# Designing a nanobody against a putative pterin-4-alpha-carbinolamine dehydratase

The most distinctive residue of this site is the target's very first, a methionine that lies against the nanobody's framework and CDR3. The target is a putative bacterial pterin-4-alpha-carbinolamine dehydratase. All structures and binding effects here are model predictions, and experiments might show something different.

Target sequence: MADKMDARQIKEALASLPGWRLNEAYTGIKGDKSPHDAIERAFDFPDFSAAWGFMNRCALEAEKGDHHPDWSNCYNQVVVRLTTHHCGGVSELDFALARRMNAFCNQR

Starting nanobody: QVQLQESGGGLVQPGGSLRLSCIASGRTFGISKMGWFRQVPGKERTFVSGIVIRIDFTYYVNSVKGRFTISRDRAKNTVYLQMNSLKPEDTAVYYCAAREGERDEVYWGQGTQVTVSS

Backbone model:
Amino acid sequence: MADKMDARQIKEALASLPGWRLNEAYTGIKGDKSPHDAIERAFDFPDFSAAWGFMNRCALEAEKGDHHPDWSNCYNQVVVRLTTHHCGGVSELDFALARRMNAFCNQR
Amino acid sequence: QVQLQESGGGLVQPGGSLRLSCIASGRTFGISKMGWFRQVPGKERTFVSGIVIRIDFTYYVNSVKGRFTISRDRAKNTVYLQMNSLKPEDTAVYYCAAREGERDEVYWGQGTQVTVSS
Repeated sequence: MADKMDARQIKEALASLPGWRLNEAYTGIKGDKSPHDAIERAFDFPDFSAAWGFMNRCALEAEKGDHHPDWSNCYNQVVVRLTTHHCGGVSELDFALARRMNAFCNQR
Repeated sequence: QVQLQESGGGLVQPGGSLRLSCIASGRTFGISKMGWFRQVPGKERTFVSGIVIRIDFTYYVNSVKGRFTISRDRAKNTVYLQMNSLKPEDTAVYYCAAREGERDEVYWGQGTQVTVSS
């Protein structure tokens, strides 16, 4: 339940969102979806424990907002892609979660 | 299993205000998001405003930012849309919407007509 943002709106919002970029050709975590907009960021941590702690905090936040990421973890790296399925692209819901993820990344 | 009932629509002059209400009943415990859509005859239903229930996060389509405010009464399972500085292009049937989970179907109300004309 959200409005799809256009490229100009996304660019403006990304200007205040460090580390995230627009992917205009995202096809889902399995590569099985038609291409659509997503915002994405790779987070690097000192070790797996730190990466997992970050993912746990983000998972709880995603559940509170009922807006969940397409993401993966390999050892110390977490790759996150955010998109709003029912609008076929990026919405304000994606940016809301991305801002929380950046905040959690900066916490110790 | 959720029923939504809108009220508060009507006829108003440009620059005027209206407040829409939506009462949710039935199995409302699991609702995660509520919001408003609008529809002009011959066109698809379009998003107006939403609220994430658990965290009270509000969001709006650009054309209504600064003029419309979504809010809710936690005690009454009621969501409001305060519409100020109304314009003729705001004329539409306004629908309340609710969703349980991110992948669940949207529950819709019956709609309430808003007409902005001199």

Numbering is sequential along each chain, with no antibody scheme. At the start, the binder touches the target's N-terminus (M1 to D3), a helix end and adjoining loop (E63 to H68), H86, and a helical patch (E92, L93, A96). Each mutant is made from the best design so far and compared with it. Mutated residues always belong to the binder.

## 1. E102→G

In CDR3, E102 hydrogen-bonds to the target's H68 and, through its own backbone, to D66. With glycine here, the design ranks about the same, and the mutation is not kept. The backbone bond survives, while the H68 bonds disappear and neighbouring contacts rearrange. The glutamate side chain seems dispensable.

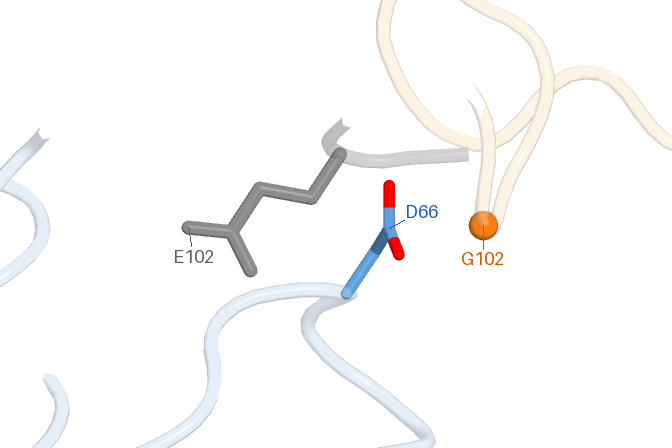
E102→G near target D66, with the old binder laid onto the new pose; in close-ups the old side chain is gray, the new one orange and target residues blue. Throughout, dashed lines are the polar contacts of just the one model drawn; only those that persist from model to model count as bonds in the text.

## 2. K33→H/R99→K

K33 in CDR1 forms a salt bridge with target D66, hydrogen-bonds to the backbone of G65 and D66, and packs against L93. R99 in CDR3 touches the target's M1 and H86. This mutant is far less likely to bind, by the model, and no reliable pose emerges. Losing the lysine's salt bridge is a plausible cause, but the two mutations are confounded.

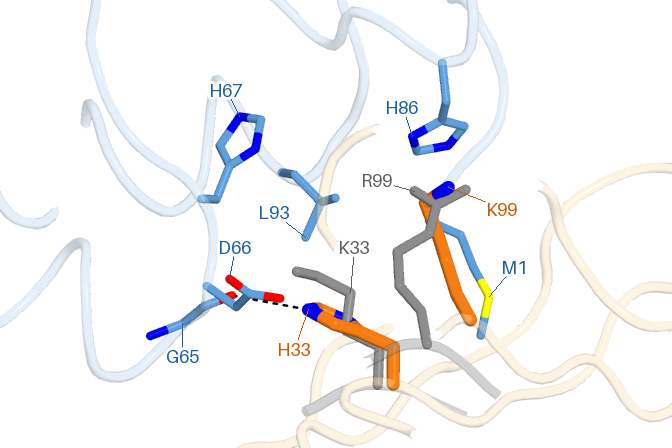
K33→H/R99→K with target M1, G65, D66, H86 and L93.

## 3. E100→K

The binder's E100, in CDR3, only grazes target D66. Reversing its charge makes the design rank worse and leaves its placement uncertain. A lysine might seem suited to an acidic neighbour, and the contacts do not explain the decline.

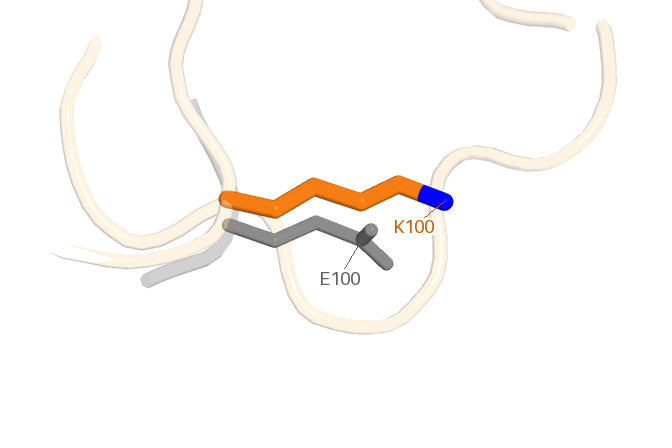
E100→K, with no target residue close enough to be drawn.

## 4. I55→L/G101→H

I55 in CDR2 rests on target K64, and G101 in CDR3 hardly reaches D66. The modelled interface improves, making this the best design so far.

L55 now covers both K64 and G65, while H101 hydrogen-bonds to E63 and packs against E63 and D66. Histidine can supply surface and a polar partner where glycine has no side chain, although either mutation could account for the gain. Meanwhile, the binder's R54 loses its bond to the E63 backbone, and E102 gives up H68 and sits near the like-charged E63.

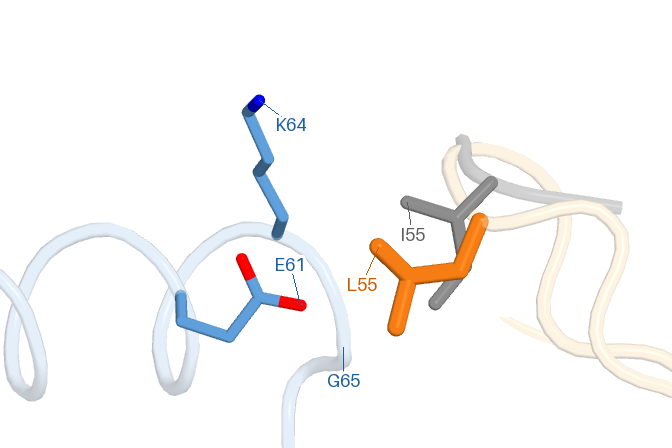
I55→L with target E61, K64 and G65.

## 5. R54→N/Y59→I

Both positions are in CDR2. R54 lies against target K64, while Y59 hydrogen-bonds to the M1 backbone and packs on A2, E92 and L93. The double mutant ranks far worse, and the model cannot place it with confidence. Shortening two contacting side chains probably removes too much surface, though their shares are unclear.

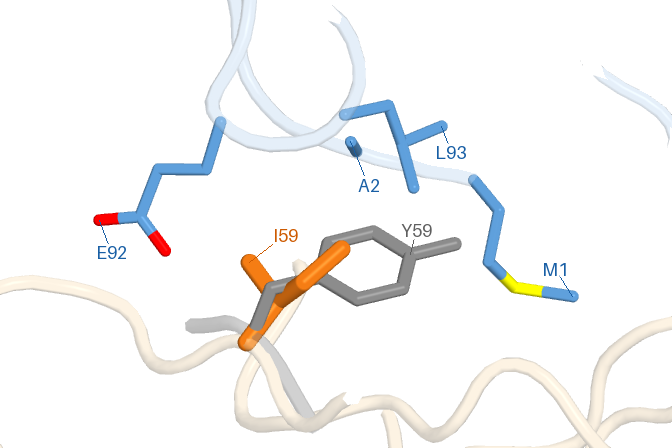
Y59→I with target M1, A2, E92 and L93.

## 6. K33→H

Here K33, the salt-bridge partner of target D66, changes alone. The design is predicted to bind far worse. H33 packs on M1 and L93 and keeps the G65 backbone bond, but loses both links to D66. The binder's R99 picks up a salt bridge to D66 without rescuing the design. Position 33 thus seems to need lysine's reach and charge, which a shorter, mostly neutral histidine lacks.

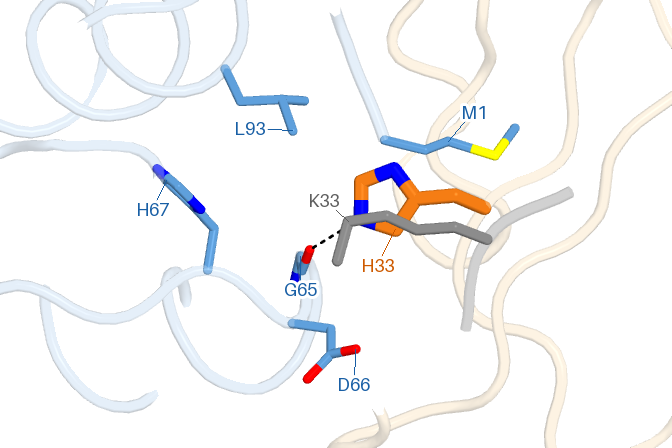
K33→H with target M1, G65, D66 and L93.

## 7. E102→S

E102 still bonds to target D66 through its backbone, with its carboxylate close to E63. The serine mutant is more likely to bind, by the model, and becomes the best design so far.

S102 keeps the backbone bond, and H101 gains one to the E63 backbone. Relief of charge repulsion is the likely reason. That could also explain why glycine made no difference in mutant 1, which predates the close approach to E63.

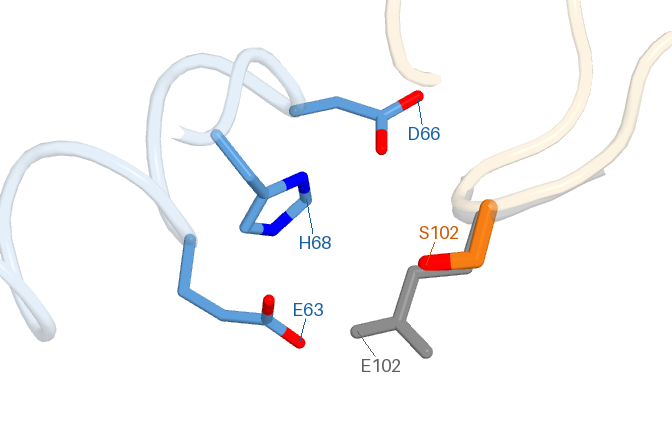
E102→S with target E63, D66 and H68.

## 8. R54→D/H101→F

R54 packs on target K64, and H101 touches E63 and D66 while bonding to the E63 backbone. With both replaced, the modelled interface deteriorates sharply. D54 still touches K64 but forms no salt bridge, and F101 retains only the D66 contact. Phenylalanine cannot donate histidine's hydrogen bond, and aspartate adds negative charge near an acidic stretch, so either may be costly.

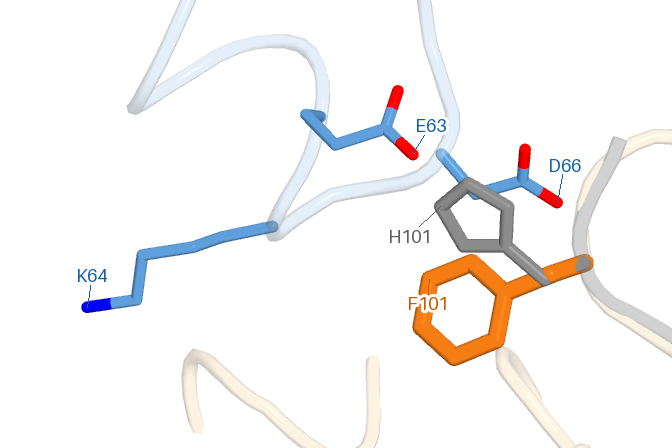
H101→F with target E63, K64 and D66.

## 9. Y59→I

Y59, which links the target's M1 and A2 to E92 and L93, now changes alone. This mutant ranks far worse. I59 keeps the helix contacts but loses A2 and the hydrogen bond to M1. Tyrosine's length and hydroxyl appear to let it span both parts of the site, and their loss could be enough to explain mutant 5.

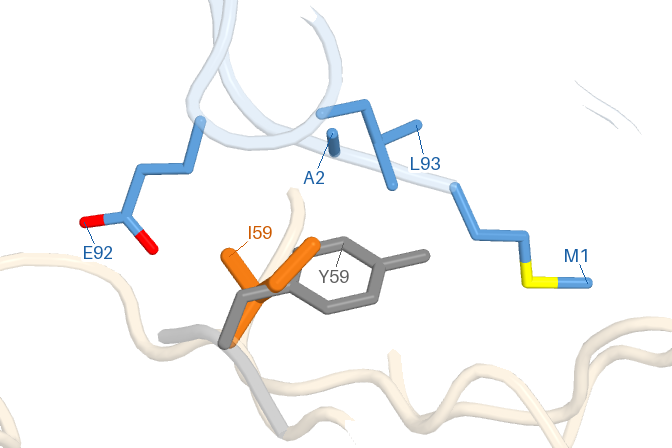
Y59→I with target M1, A2, E92 and L93.

## 10. F57→Y/Y59→N

F57 in CDR2 sits on target A96, beside the bridging Y59. Predicted binding is much worse for this pair. Y57 touches L93 and A96, but N59 reaches only E92, and the binder's K33 slips off L93. The result fits a need for a long side chain at 59 and leaves the effect of Y57 unresolved.

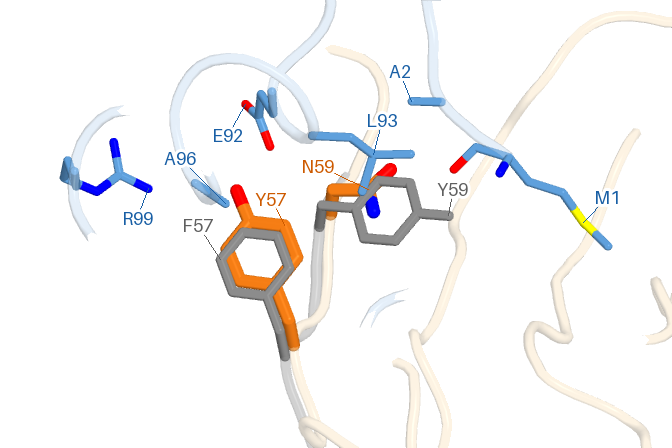
F57→Y/Y59→N with target M1, A2, E92, L93 and A96.

## 11. S32→I

S32 in CDR1 packs against target D66 and hydrogen-bonds to it. Isoleucine makes the design far less likely to bind, by the model, with no dependable pose. A branched hydrocarbon in place of a small hydroxyl probably crowds the aspartate while depriving it of a partner.

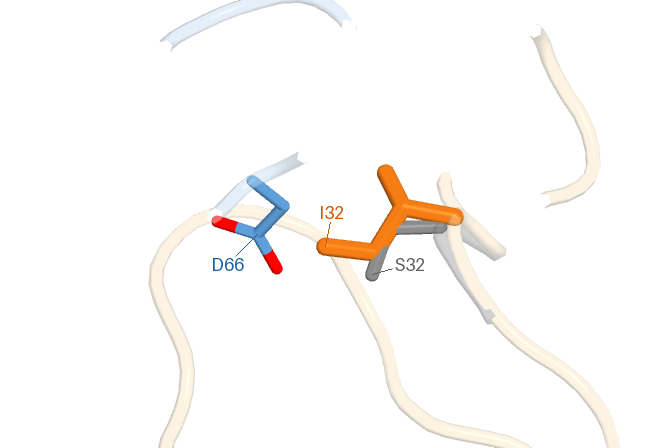
S32→I near target D66, with the mutant laid onto the earlier design's pose.

## 12. V52→Y

V52 in CDR2 sits against target G65. The tyrosine mutant ranks far worse. The nanobody adopts a different pose, in which Y52 touches the target's A42, D44 and Q77 and hydrogen-bonds to D44. Glycine lets a partner come very close to the backbone, and the original arrangement probably has no room for a large ring.

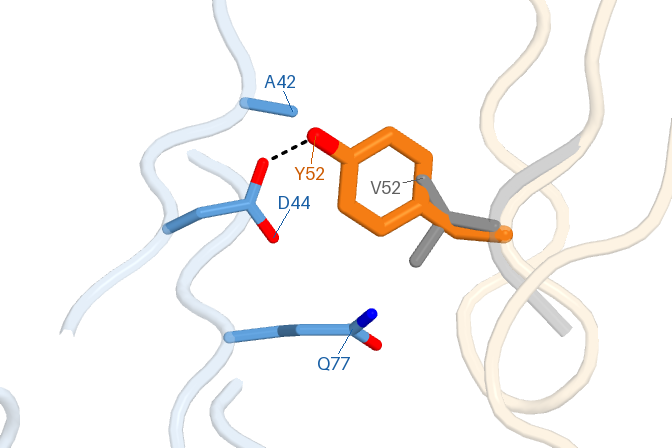
V52→Y with target A42, D44 and Q77, the old binder laid onto the new pose.

## 13. R99→K/V106→L

Both of these CDR3 residues pack on target M1, and R99 also hydrogen-bonds to H86. The mutant is predicted to bind better and becomes the best design so far.

K99 trades the arginine's contacts for a salt bridge with D66. L106 stays on M1, while the binder's A97 largely loses touch with it. Another positive charge at the aspartate may help, as may a longer hydrophobic side chain at the methionine, but neither is tested alone. The result also points to K33→H as the main problem in mutant 2.

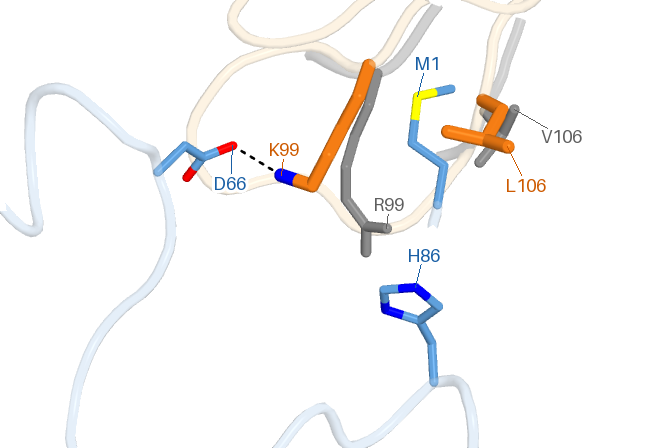
R99→K/V106→L with target M1, D66 and H86.

## 14. L55→Y

L55 covers the target's K64 and G65. With tyrosine, the design ranks worse. Y55 keeps these contacts, adds the target's E61 and R100, and hydrogen-bonds to the E61 backbone, but the binder's F57 loses L93. The larger ring may disturb the neighbouring packing, so extra contacts need not mean a better interface.

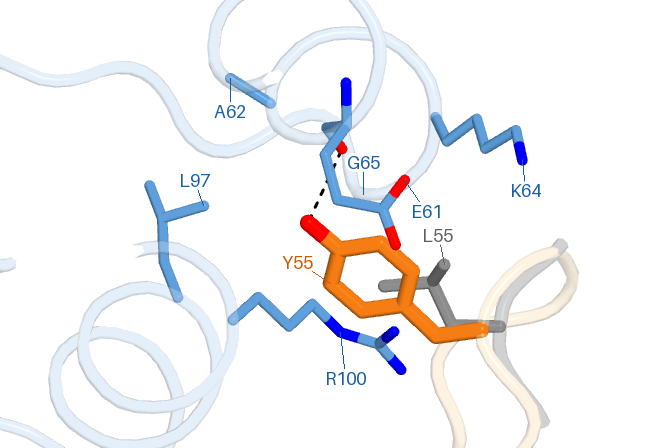
L55→Y with target E61, K64, G65 and R100.

## 15. S32→T/L55→F

S32 bonds to target D66, and L55 lies over K64 and G65. These two replacements leave the design far less likely to bind, by the model, and without a trustworthy pose. Threonine keeps a hydroxyl but adds a branch, while phenylalanine again puts a ring at 55. Crowding at either position would fit the earlier mutants.

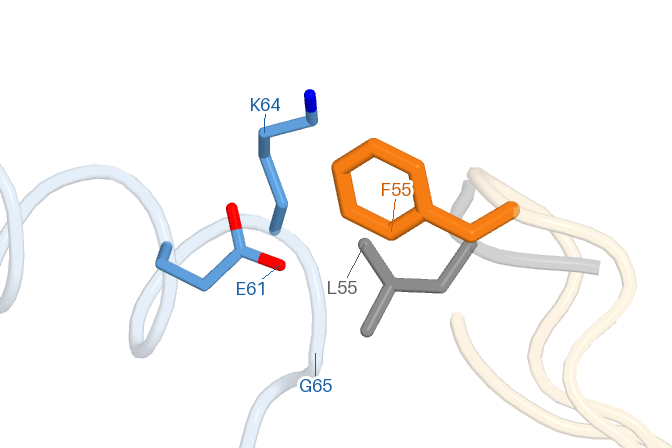
L55→F with target E61, K64 and G65, the mutant laid onto the earlier design's pose.

## 16. A97→Q

At the base of CDR3, A97 now just brushes target M1. The modelled interface deteriorates greatly with glutamine. Q97 does pack on M1, but the binder's V61 loses target D3. A larger, polar side chain may nudge the N-terminus out of its mostly hydrophobic seat.

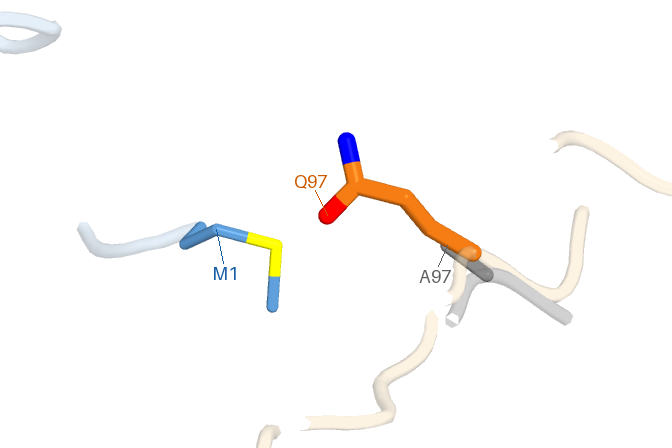
A97→Q beside target M1.

## 17. G35→N/S102→V

G35 in CDR1 has only a faint contact with target M1, and S102 makes the backbone bond to D66. Together the mutations rank far worse. N35 hydrogen-bonds to the M1 backbone, yet the binder's K33 loses M1, V61 loses D3, and V102 holds no stable contact. Asparagine may crowd the N-terminus, or valine may shift CDR3; this mutant cannot separate the two.

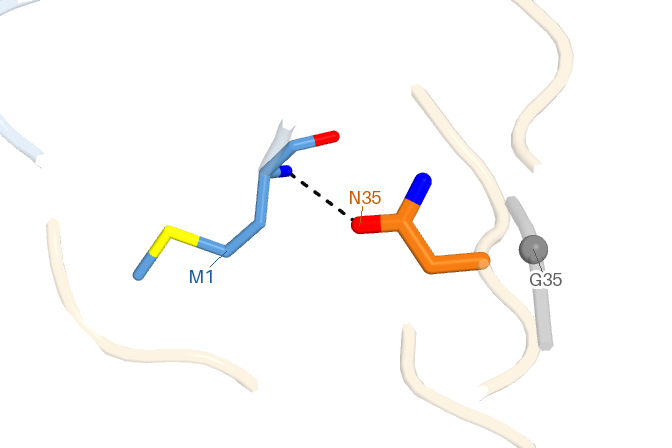
G35→N beside target M1.

## 18. S32→E/Y59→F

S32 hydrogen-bonds to target D66, and Y59 to the M1 backbone. The mutant is predicted to bind far worse, and the model settles on no convincing pose. Glutamate would set a negative charge beside D66, and phenylalanine lacks the tyrosine hydroxyl. Either could matter, so the hydroxyl's own value remains untested.

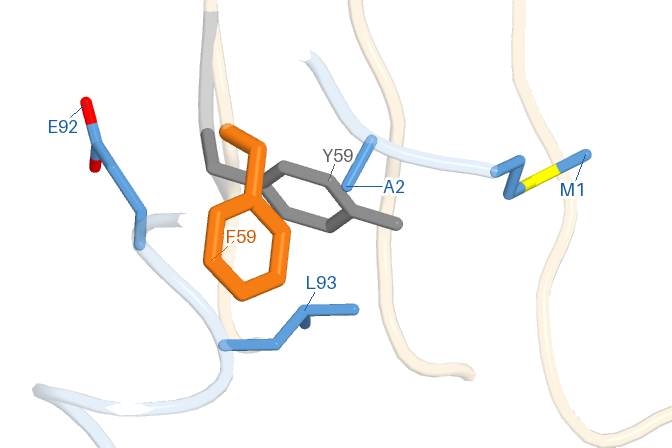
Y59→F with target M1, A2, E92 and L93, the mutant laid onto the earlier design's pose.

## The best design and what the target wants

The overall best is mutant 13, carrying I55→L/R99→K/G101→H/E102→S/V106→L. It ranks far better than the starting nanobody, and its interface is predicted with confidence.

Final nanobody: QVQLQESGGGLVQPGGSLRLSCIASGRTFGISKMGWFRQVPGKERTFVSGIVIRLDFTYYVNSVKGRFTISRDRAKNTVYLQMNSLKPEDTAVYYCAAKEHSRDELYWGQGTQVTVSS

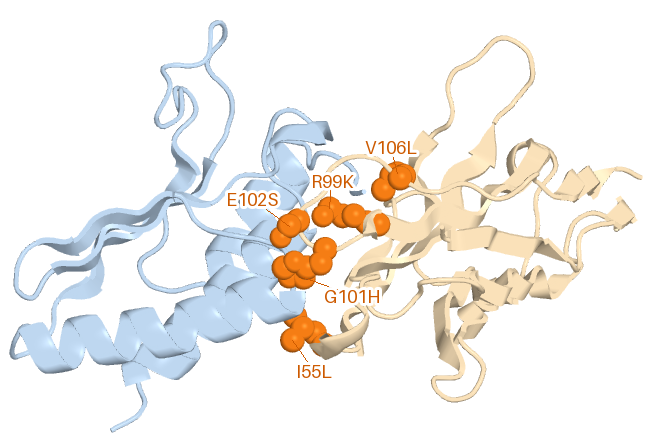
The final complex, with the target pale blue, the binder pale orange and side chains that differ from the start as orange spheres.

Around target D66 and E63, the predictions favor positive charges and hydrogen-bond donors. Single mutations support lysine at binder position 33, serine at 32, and serine over glutamate at 102. K99 and H101 suit this acidic patch too, though each arrives with a second mutation.

Around target M1, they favor hydrophobic packing from the binder's F37, F47 and L106, with room left by A97 and perhaps G35. Y59 ties the N-terminus to the helix at E92 and L93, where the binder's F57 adds packing and K65 a salt bridge. Against target K64 and G65, the modest aliphatic side chains of V52 and L55 are preferred, with R54 alongside.

The changes to avoid, by these predictions, are rings at 52 and 55, added bulk at 32 or 97, a shorter side chain at 59, lysine at 100, and loss of the charge at 33.